# Mutating a minibinder against a copper(I)-binding protein

The target is the copper(I)-binding protein of Nitrospirillum amazonense.

Target sequence: MIKRSMIMVAPLWLALAGTCWAQQAPAPTVTVTDAWSRPVPNTHIPGVVYMTVTATGDNRLTGISTPVAAHAGLHQSQGSDGVMTMRAVDGIDLPAGQPVKLGPAGYHVMLMGLTQPLVVGKTFPLTLDLAKDGPVTVTVTVRPMGTGSPPEHDHHQH

Starting binder sequence: EELLVVRFRSERFDVEVTYPASALEADALTVGPSLLLYAEMNPEIEEEVFDYPPGIRVRIRRIHR

A model of the two together, with the target as the first chain:
Amino acid sequence: MIKRSMIMVAPLWLALAGTCWAQQAPAPTVTVTDAWSRPVPNTHIPGVVYMTVTATGDNRLTGISTPVAAHAGLHQSQGSDGVMTMRAVDGIDLPAGQPVKLGPAGYHVMLMGLTQPLVVGKTFPLTLDLAKDGPVTVTVTVRPMGTGSPPEHDHHQH
Amino acid sequence: EELLVVRFRSERFDVEVTYPASALEADALTVGPSLLLYAEMNPEIEEEVFDYPPGIRVRIRRIHR
């Protein structure tokens, strides 16, 4: 009668793979939506950028840069009696949780000394400098005239 | 076709944008900032007339005191 050998050797080689601490990316503190521009036929005409900016906490947009322009700046339009006027501003306040819409009748971005004409469908990076956070880079799209359900603007009135 | 006009003004320049009634007024408004800044960057302008974008007529005119 051969007695059974109990083999109690189970070396659990659970290699503890060193946990790679995947640091969660912090939640965005500034979100940009709907960043767009219009066609500009030559580099002598400044470009314009419109967007909506929302900050989770009180912040300030203090500067703009892009590789497609020599200079970029913040401006404000205001209208009275069917006439629009415009001035440069040092920054734009971003109240916590409030979407700030940049548009032709309010705040907007101006692009001076364009390196190339802006053509429909072109995209380019735009960097926002913020008072309370690191810079945020977004993609701007050049939109055709007549957004929505546009009539063709290629009318030859002869 | 009916033509409509929107104006942009600084101390030195009047920018008149003429567009067909079939175009969106919003399109004419969206190019105004570019046109006014263009005028201010070119202070020698007395008067310029051109199409920009296609189908929209621009007149830039210096304001005299």

All structures and outcomes here are computed predictions, not measurements.

## 1. Which way does predicted affinity move with the binder mutations Leu3 to Phe, Arg9 to Lys, Asp27 to Phe and Ser34 to Arg?

Sharply downward, and the starting design remains the parent. The variant has no reliable placement, so only the old contacts are known. The binder's Arg9 pairs backbones with target Met84, while on its first helix Asp27 forms a salt bridge with target Arg38 and Ser34 hydrogen-bonds to target Pro46's backbone. Phenylalanine cannot keep that bridge and arginine may crowd serine's spot, but neither can be blamed alone.

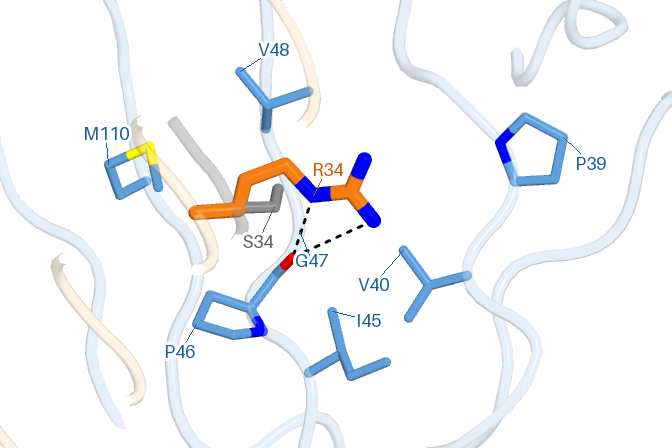
Binder Ser34 to Arg near target Ile45, Pro46 and Val48, with the old side chain gray, the new one orange and target residues blue. Dashes in these pictures mark polar contacts in a single prediction; some don't hold up in repeat predictions, and the text doesn't count them.

## 2. Would the binder be expected to hold on more firmly with Leu37 to Tyr?

No, far less firmly, and the parent stays. At this helix position, tyrosine meets target Pro46, Met110 and Met112 just as leucine does. Elsewhere, binder Arg7 gains contacts, but Asp27 loses its salt bridge and Thr30 its backbone hydrogen bond to target Tyr50. The rigid ring may fit the hydrophobic patch poorly and disturb the helix.

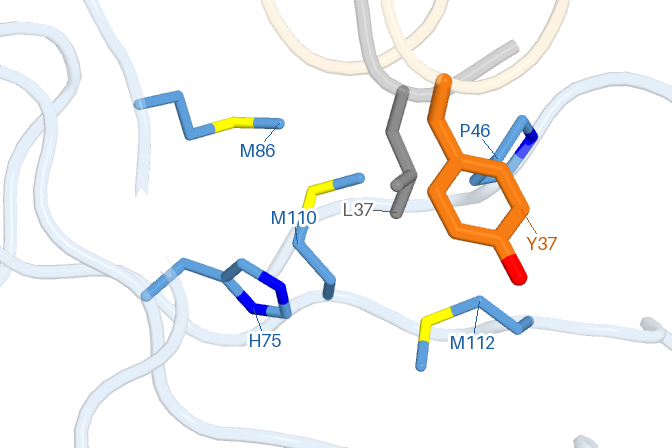
Binder Leu37 to Tyr beside target Pro46, Met110 and Met112.

## 3. Is combining Leu24 to Ser, Asp27 to Asn, Thr30 to Trp and Tyr52 to Val harmful or helpful?

Very harmful, by prediction, so none is kept. The binder shifts. Its loop residue 24 leaves target Gly146, neutral Asn27 forms no salt bridge, and Val52 loses tyrosine's hold on target Pro39, Val40 and Pro41. Binder Trp30 still lies against target Trp36 and Tyr50 and reaches Met145, but lacks threonine's hydrogen bonds. Any of these losses could contribute.

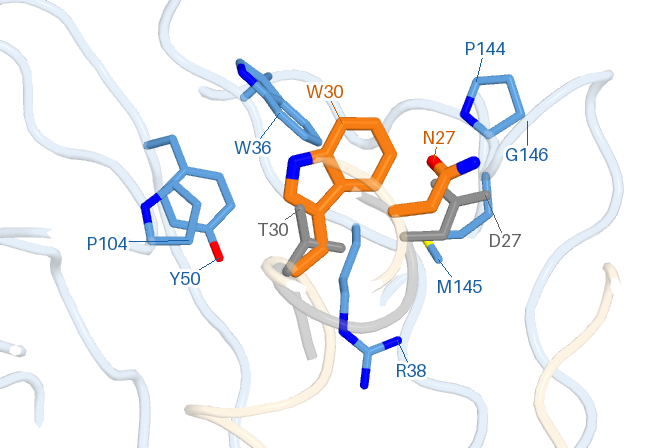
Binder Thr30 to Trp and Asp27 to Asn among target Trp36, Arg38, Tyr50 and Met145.

## 4. Is any binding penalty predicted from Leu3 to Phe, Asp27 to Glu, Leu36 to Glu and Tyr52 to Asp?

Yes, a large one, and the parent stands. Binder position 3 stays clear of the target. Glu27 keeps the charge but only touches target Gly146, and target Arg38 pairs with binder Asp52 instead, dropping its hydrogen bond to Thr30. Binder Glu36 puts a charge against nonpolar target Met86. A relocated salt bridge apparently cannot make up for these combined changes.

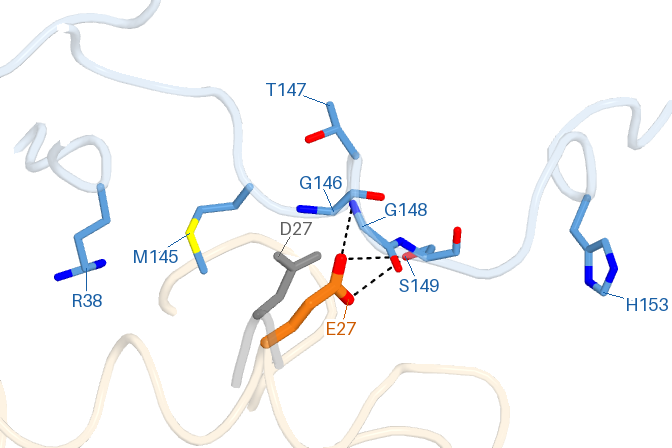
Binder Asp27 to Glu near target Arg38, Met145 and Gly146.

## 5. What do Leu24 to Phe, Leu29 to Pro and Ser34 to Leu do to predicted binding?

They impair it severely and are dropped. No dependable complex emerges. In the parent, Leu24 rests on target Gly146, Leu29 grazes target Pro104, and Ser34 bonds to target Pro46. Proline may distort the helix, and leucine lacks serine's hydroxyl, though the effects cannot be separated.

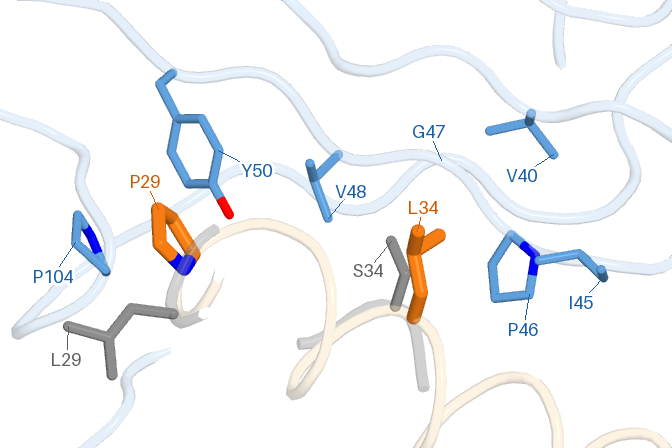
Binder Ser34 to Leu and Leu29 to Pro near target Pro46, Val48 and Pro104.

## 6. Where does Leu37 to Met take the predicted affinity?

Upward, and this variant becomes the parent. Methionine keeps leucine's contacts with target Pro46, Met110 and Met112 and extends to His75 and Met86. Some contacts rearrange elsewhere, including a new backbone hydrogen bond from binder Arg7 to target Gly82. A slender, flexible side chain probably follows this methionine-rich surface better than branched leucine or rigid tyrosine.

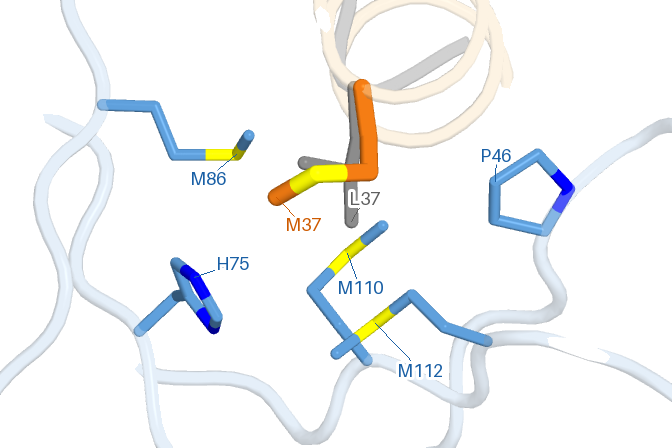
Binder Leu37 to Met among target Pro46, His75, Met86, Met110 and Met112.

## 7. Would the modelled grip be firmer with Phe8 to Trp, Pro33 to Ala and Met37 to Leu?

Yes, firmer, and all three pass into the new parent. On the binder's first strand, Trp8 spreads from target Met84 onto Ser77, Thr85 and Met86. Ala33 only brushes target Met86, His108 and Met110, where proline sat snugly, and Leu37 gives up methionine's extra reach. Binder Thr30 gains a contact with target Val48 and a hydrogen bond to Tyr50.

Since methionine beats leucine in variant 6, the gain probably comes from tryptophan's broader surface, a helix relieved of proline, or both.

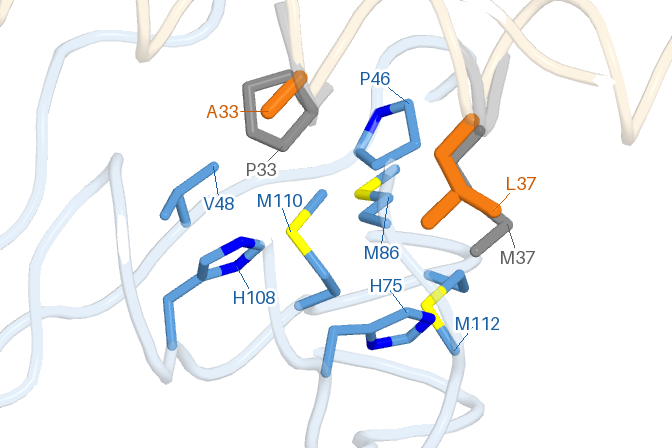
Binder Met37 to Leu and Pro33 to Ala near target Pro46, Met86, His108 and Met110.

## 8. Are Leu35 to Tyr, Leu36 to Lys and Leu37 to Phe together harmful or helpful?

Strongly harmful, according to the prediction, and the parent is retained. The variant's position on the target is uncertain. The parent's leucines cover target Ile45 from position 35, Met86 from 36, and Pro46, Met110 and Met112 from 37. Rings and a charge may suit these nonpolar surfaces badly. That fits the result for Tyr37, although Phe37 is never tested alone.

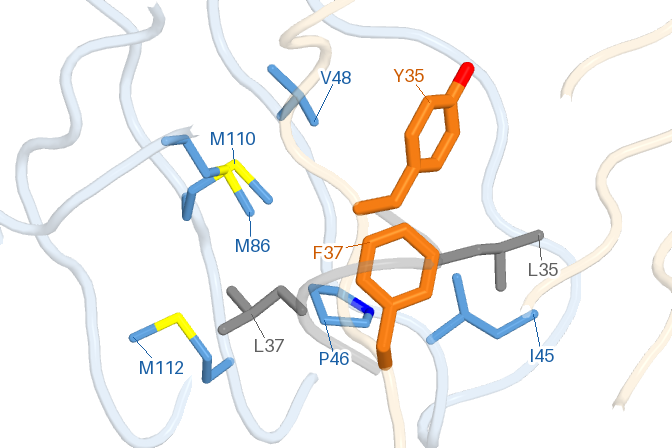
Binder Leu37 to Phe and Leu35 to Tyr, overlaid on the parent's pose, near target Ile45, Pro46, Met110 and Met112.

## 9. Do Ala21 to Ser, Met41 to Gln and Glu46 to Asp carry a predicted binding penalty?

None, and no bonus either, so the parent is unchanged. Binder loop positions 21 and 46 have no lasting target contact before or after. Polar Gln41 loses methionine's contact with target Met112, suggesting that this contact matters little.

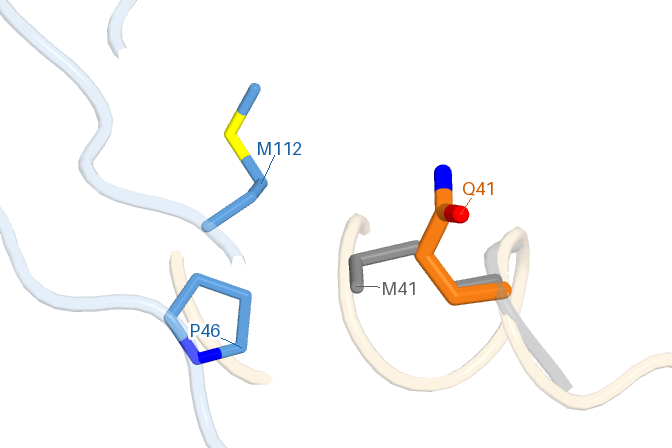
Binder Met41 to Gln near target Pro46 and Met112.

## 10. How do Leu24 to Glu, Leu29 to Val and Phe50 to Tyr affect computed binding?

They leave it about the same and are not carried forward. Binder Glu24 still meets target Gly146, Val29 keeps target Pro104 and adds Met84, and Tyr50 on the binder's third strand stays against target Ile45. The contacts survive, which may explain the tolerance.

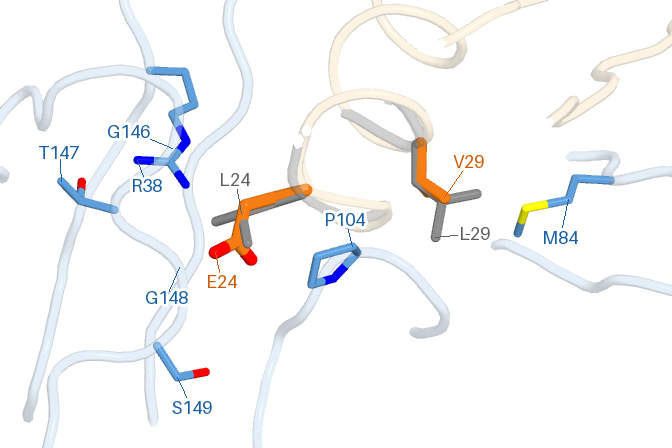
Binder Leu24 to Glu and Leu29 to Val near target Met84, Pro104 and Gly146.

## 11. In which direction does predicted affinity go with Glu25 to His?

It essentially stays put, as does the parent. Early in the binder's helix, Glu25 only skims target His153, and histidine finds no regular partner. There seems little to lose here.

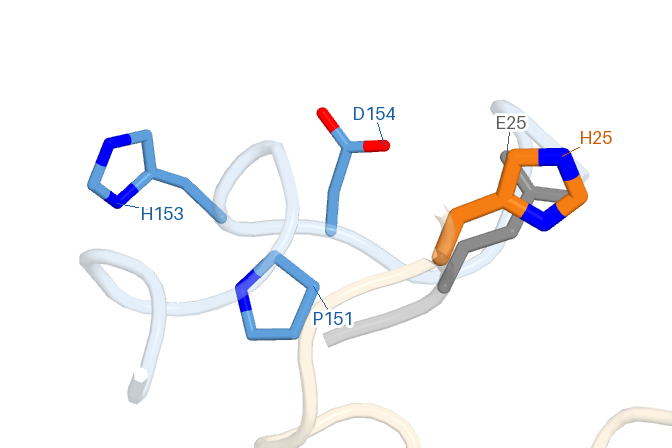
Binder Glu25 to His near target Pro151, His153 and Asp154.

## 12. Would Glu2 to Arg, Trp8 to Phe, Leu37 to Met and Pro54 to Leu give a firmer predicted hold?

Yes, and the variant takes over as parent. Binder Met37 again reaches target His75 and Met86, while loop residue Leu54 touches target Met145, which proline did not. Phe8 retreats to target Met84 alone, and position 2 stays out of the interface. Binder Ala26, Leu29 and Tyr38 also add contacts. Variant 6 makes methionine a likely contributor, but its share here is unknown.

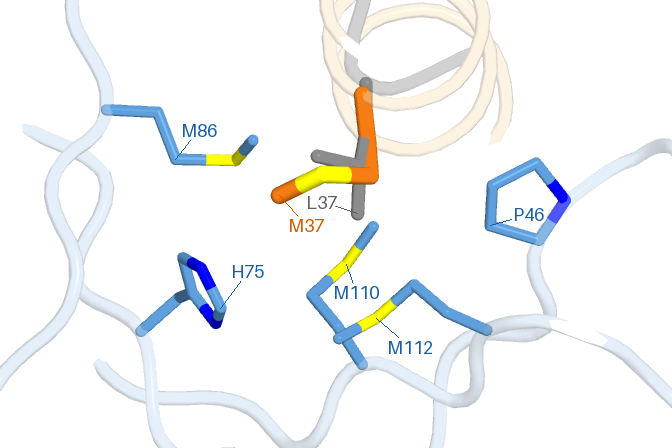
Binder Leu37 to Met beside target Pro46, His75, Met86, Met110 and Met112.

## 13. Does Glu25 to Lys harm or help predicted binding?

Neither, apparently, and the parent keeps its glutamate. Neither side chain engages the target consistently, which is probably why even reversing the charge makes little difference.

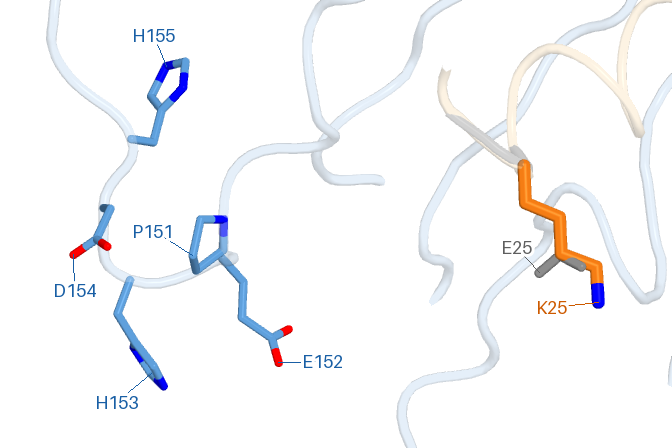
Binder Glu25 to Lys near target Glu152, His153 and Asp154.

## 14. Is there an expected cost to binding from Arg7 to Gln?

No appreciable cost or benefit, so the parent retains arginine. Both residues hydrogen-bond from the binder's first strand to target Gly82 and Met84. These bonds join backbone to backbone, so the side chain's charge appears dispensable.

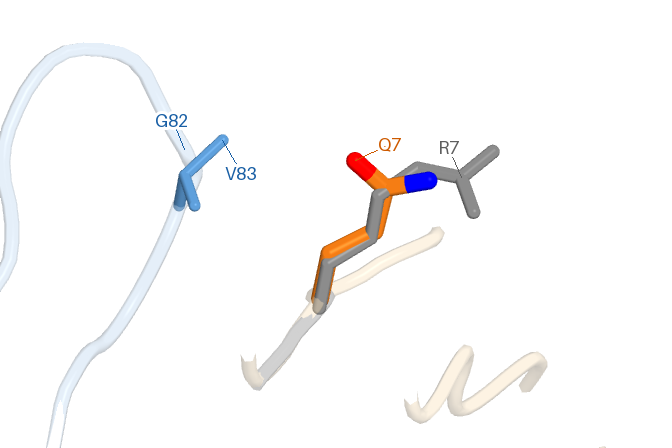
Binder Arg7 to Gln beside target Gly82 and Val83.

## 15. What happens to predicted binding with Arg2 to Gly, Val31 to Thr and Leu35 to Pro?

It weakens greatly, and the mutations are discarded. Binder position 2 remains away from the target, and Thr31 skims target Met145 as valine does. Pro35 loses leucine's contact with target Ile45, and contacts around binder Thr30 reshuffle. A proline inside the helix is the likeliest cause, though it is not isolated.

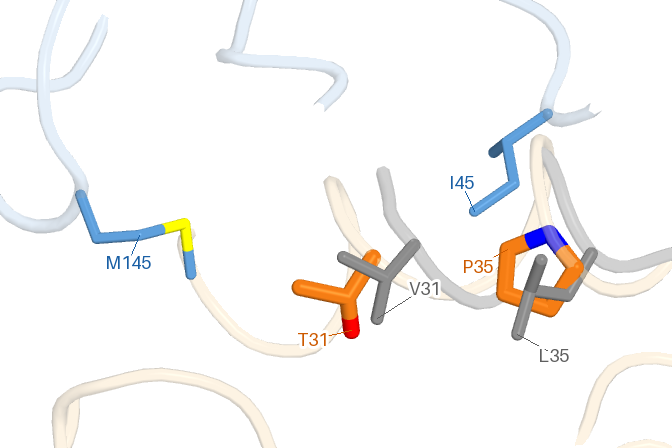
Binder Val31 to Thr and Leu35 to Pro near target Ile45 and Met145.

## 16. Which way does Leu35 to Asp shift the predicted affinity?

Downward, and the parent stays. Short, charged aspartate scarcely reaches target Ile45, and binder Phe50 loses that residue too. Target Arg38 gains contacts with binder Val31 and Ser34 but loses its salt bridge to Asp27. Leucine probably supports a small hydrophobic cluster around Ile45.

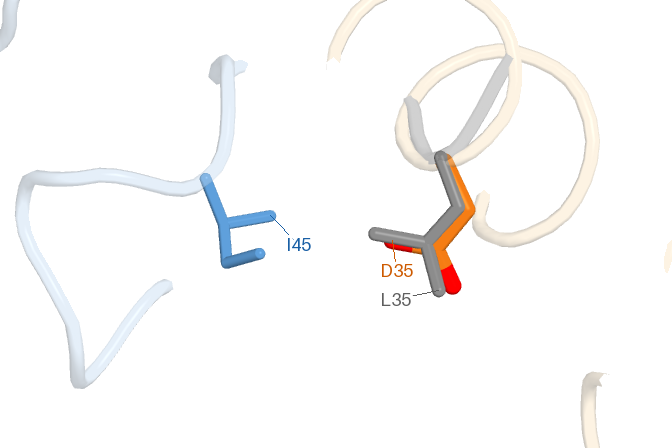
Binder Leu35 to Asp beside target Ile45.

## Which design comes out best?

Variant 12, which is predicted to bind far better than the start, with a confidently modelled interface. Its net mutations are Glu2 to Arg, Pro33 to Ala, Leu37 to Met and Pro54 to Leu.

Final binder sequence: ERLLVVRFRSERFDVEVTYPASALEADALTVGASLLMYAEMNPEIEEEVFDYPLGIRVRIRRIHR

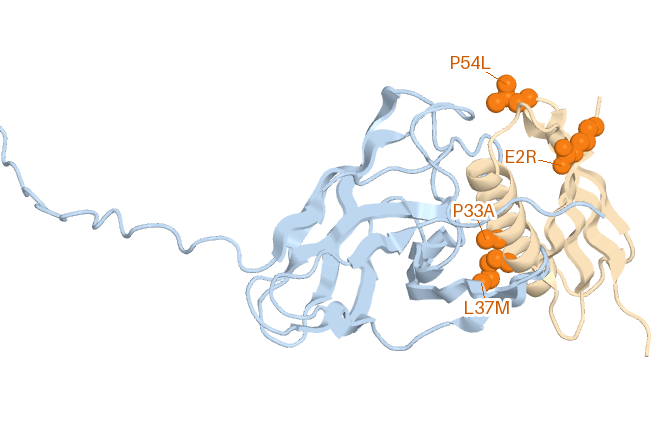
The final complex, with the target pale blue, the binder pale orange and side chains that differ from the start as orange spheres.

## What does this target want from a binder?

The predictions favor a helix with flexible, nonpolar side chains toward the target. Single mutations support methionine at binder position 37, against target Pro46, His75, Met86, Met110 and Met112, and leucine over aspartate at 35, against target Ile45. Binder Leu36 covers target Met86, Tyr38 and Phe50 join the Ile45 cluster, and Tyr52, Pro53 and Leu54 gather on target Met145.

The favored designs also keep short polar side chains: binder Asp27 for target Arg38, Thr30 for target Tyr50, and Ser34 for target Pro46's backbone. These are only ever replaced in groups, so their individual worth is uncertain. Binder Arg7 and Arg9 supply backbone pairing along target Gly82 to Met84, with an aromatic residue at 8 covering Met84. Binder position 25 and the side chain at 7 look tolerant.

The predictions disfavor tyrosine at binder position 37 and aspartate at 35. Less certainly, they argue against phenylalanine at 37, charge at 36, bulk at 30 or 34, and new prolines in the helix.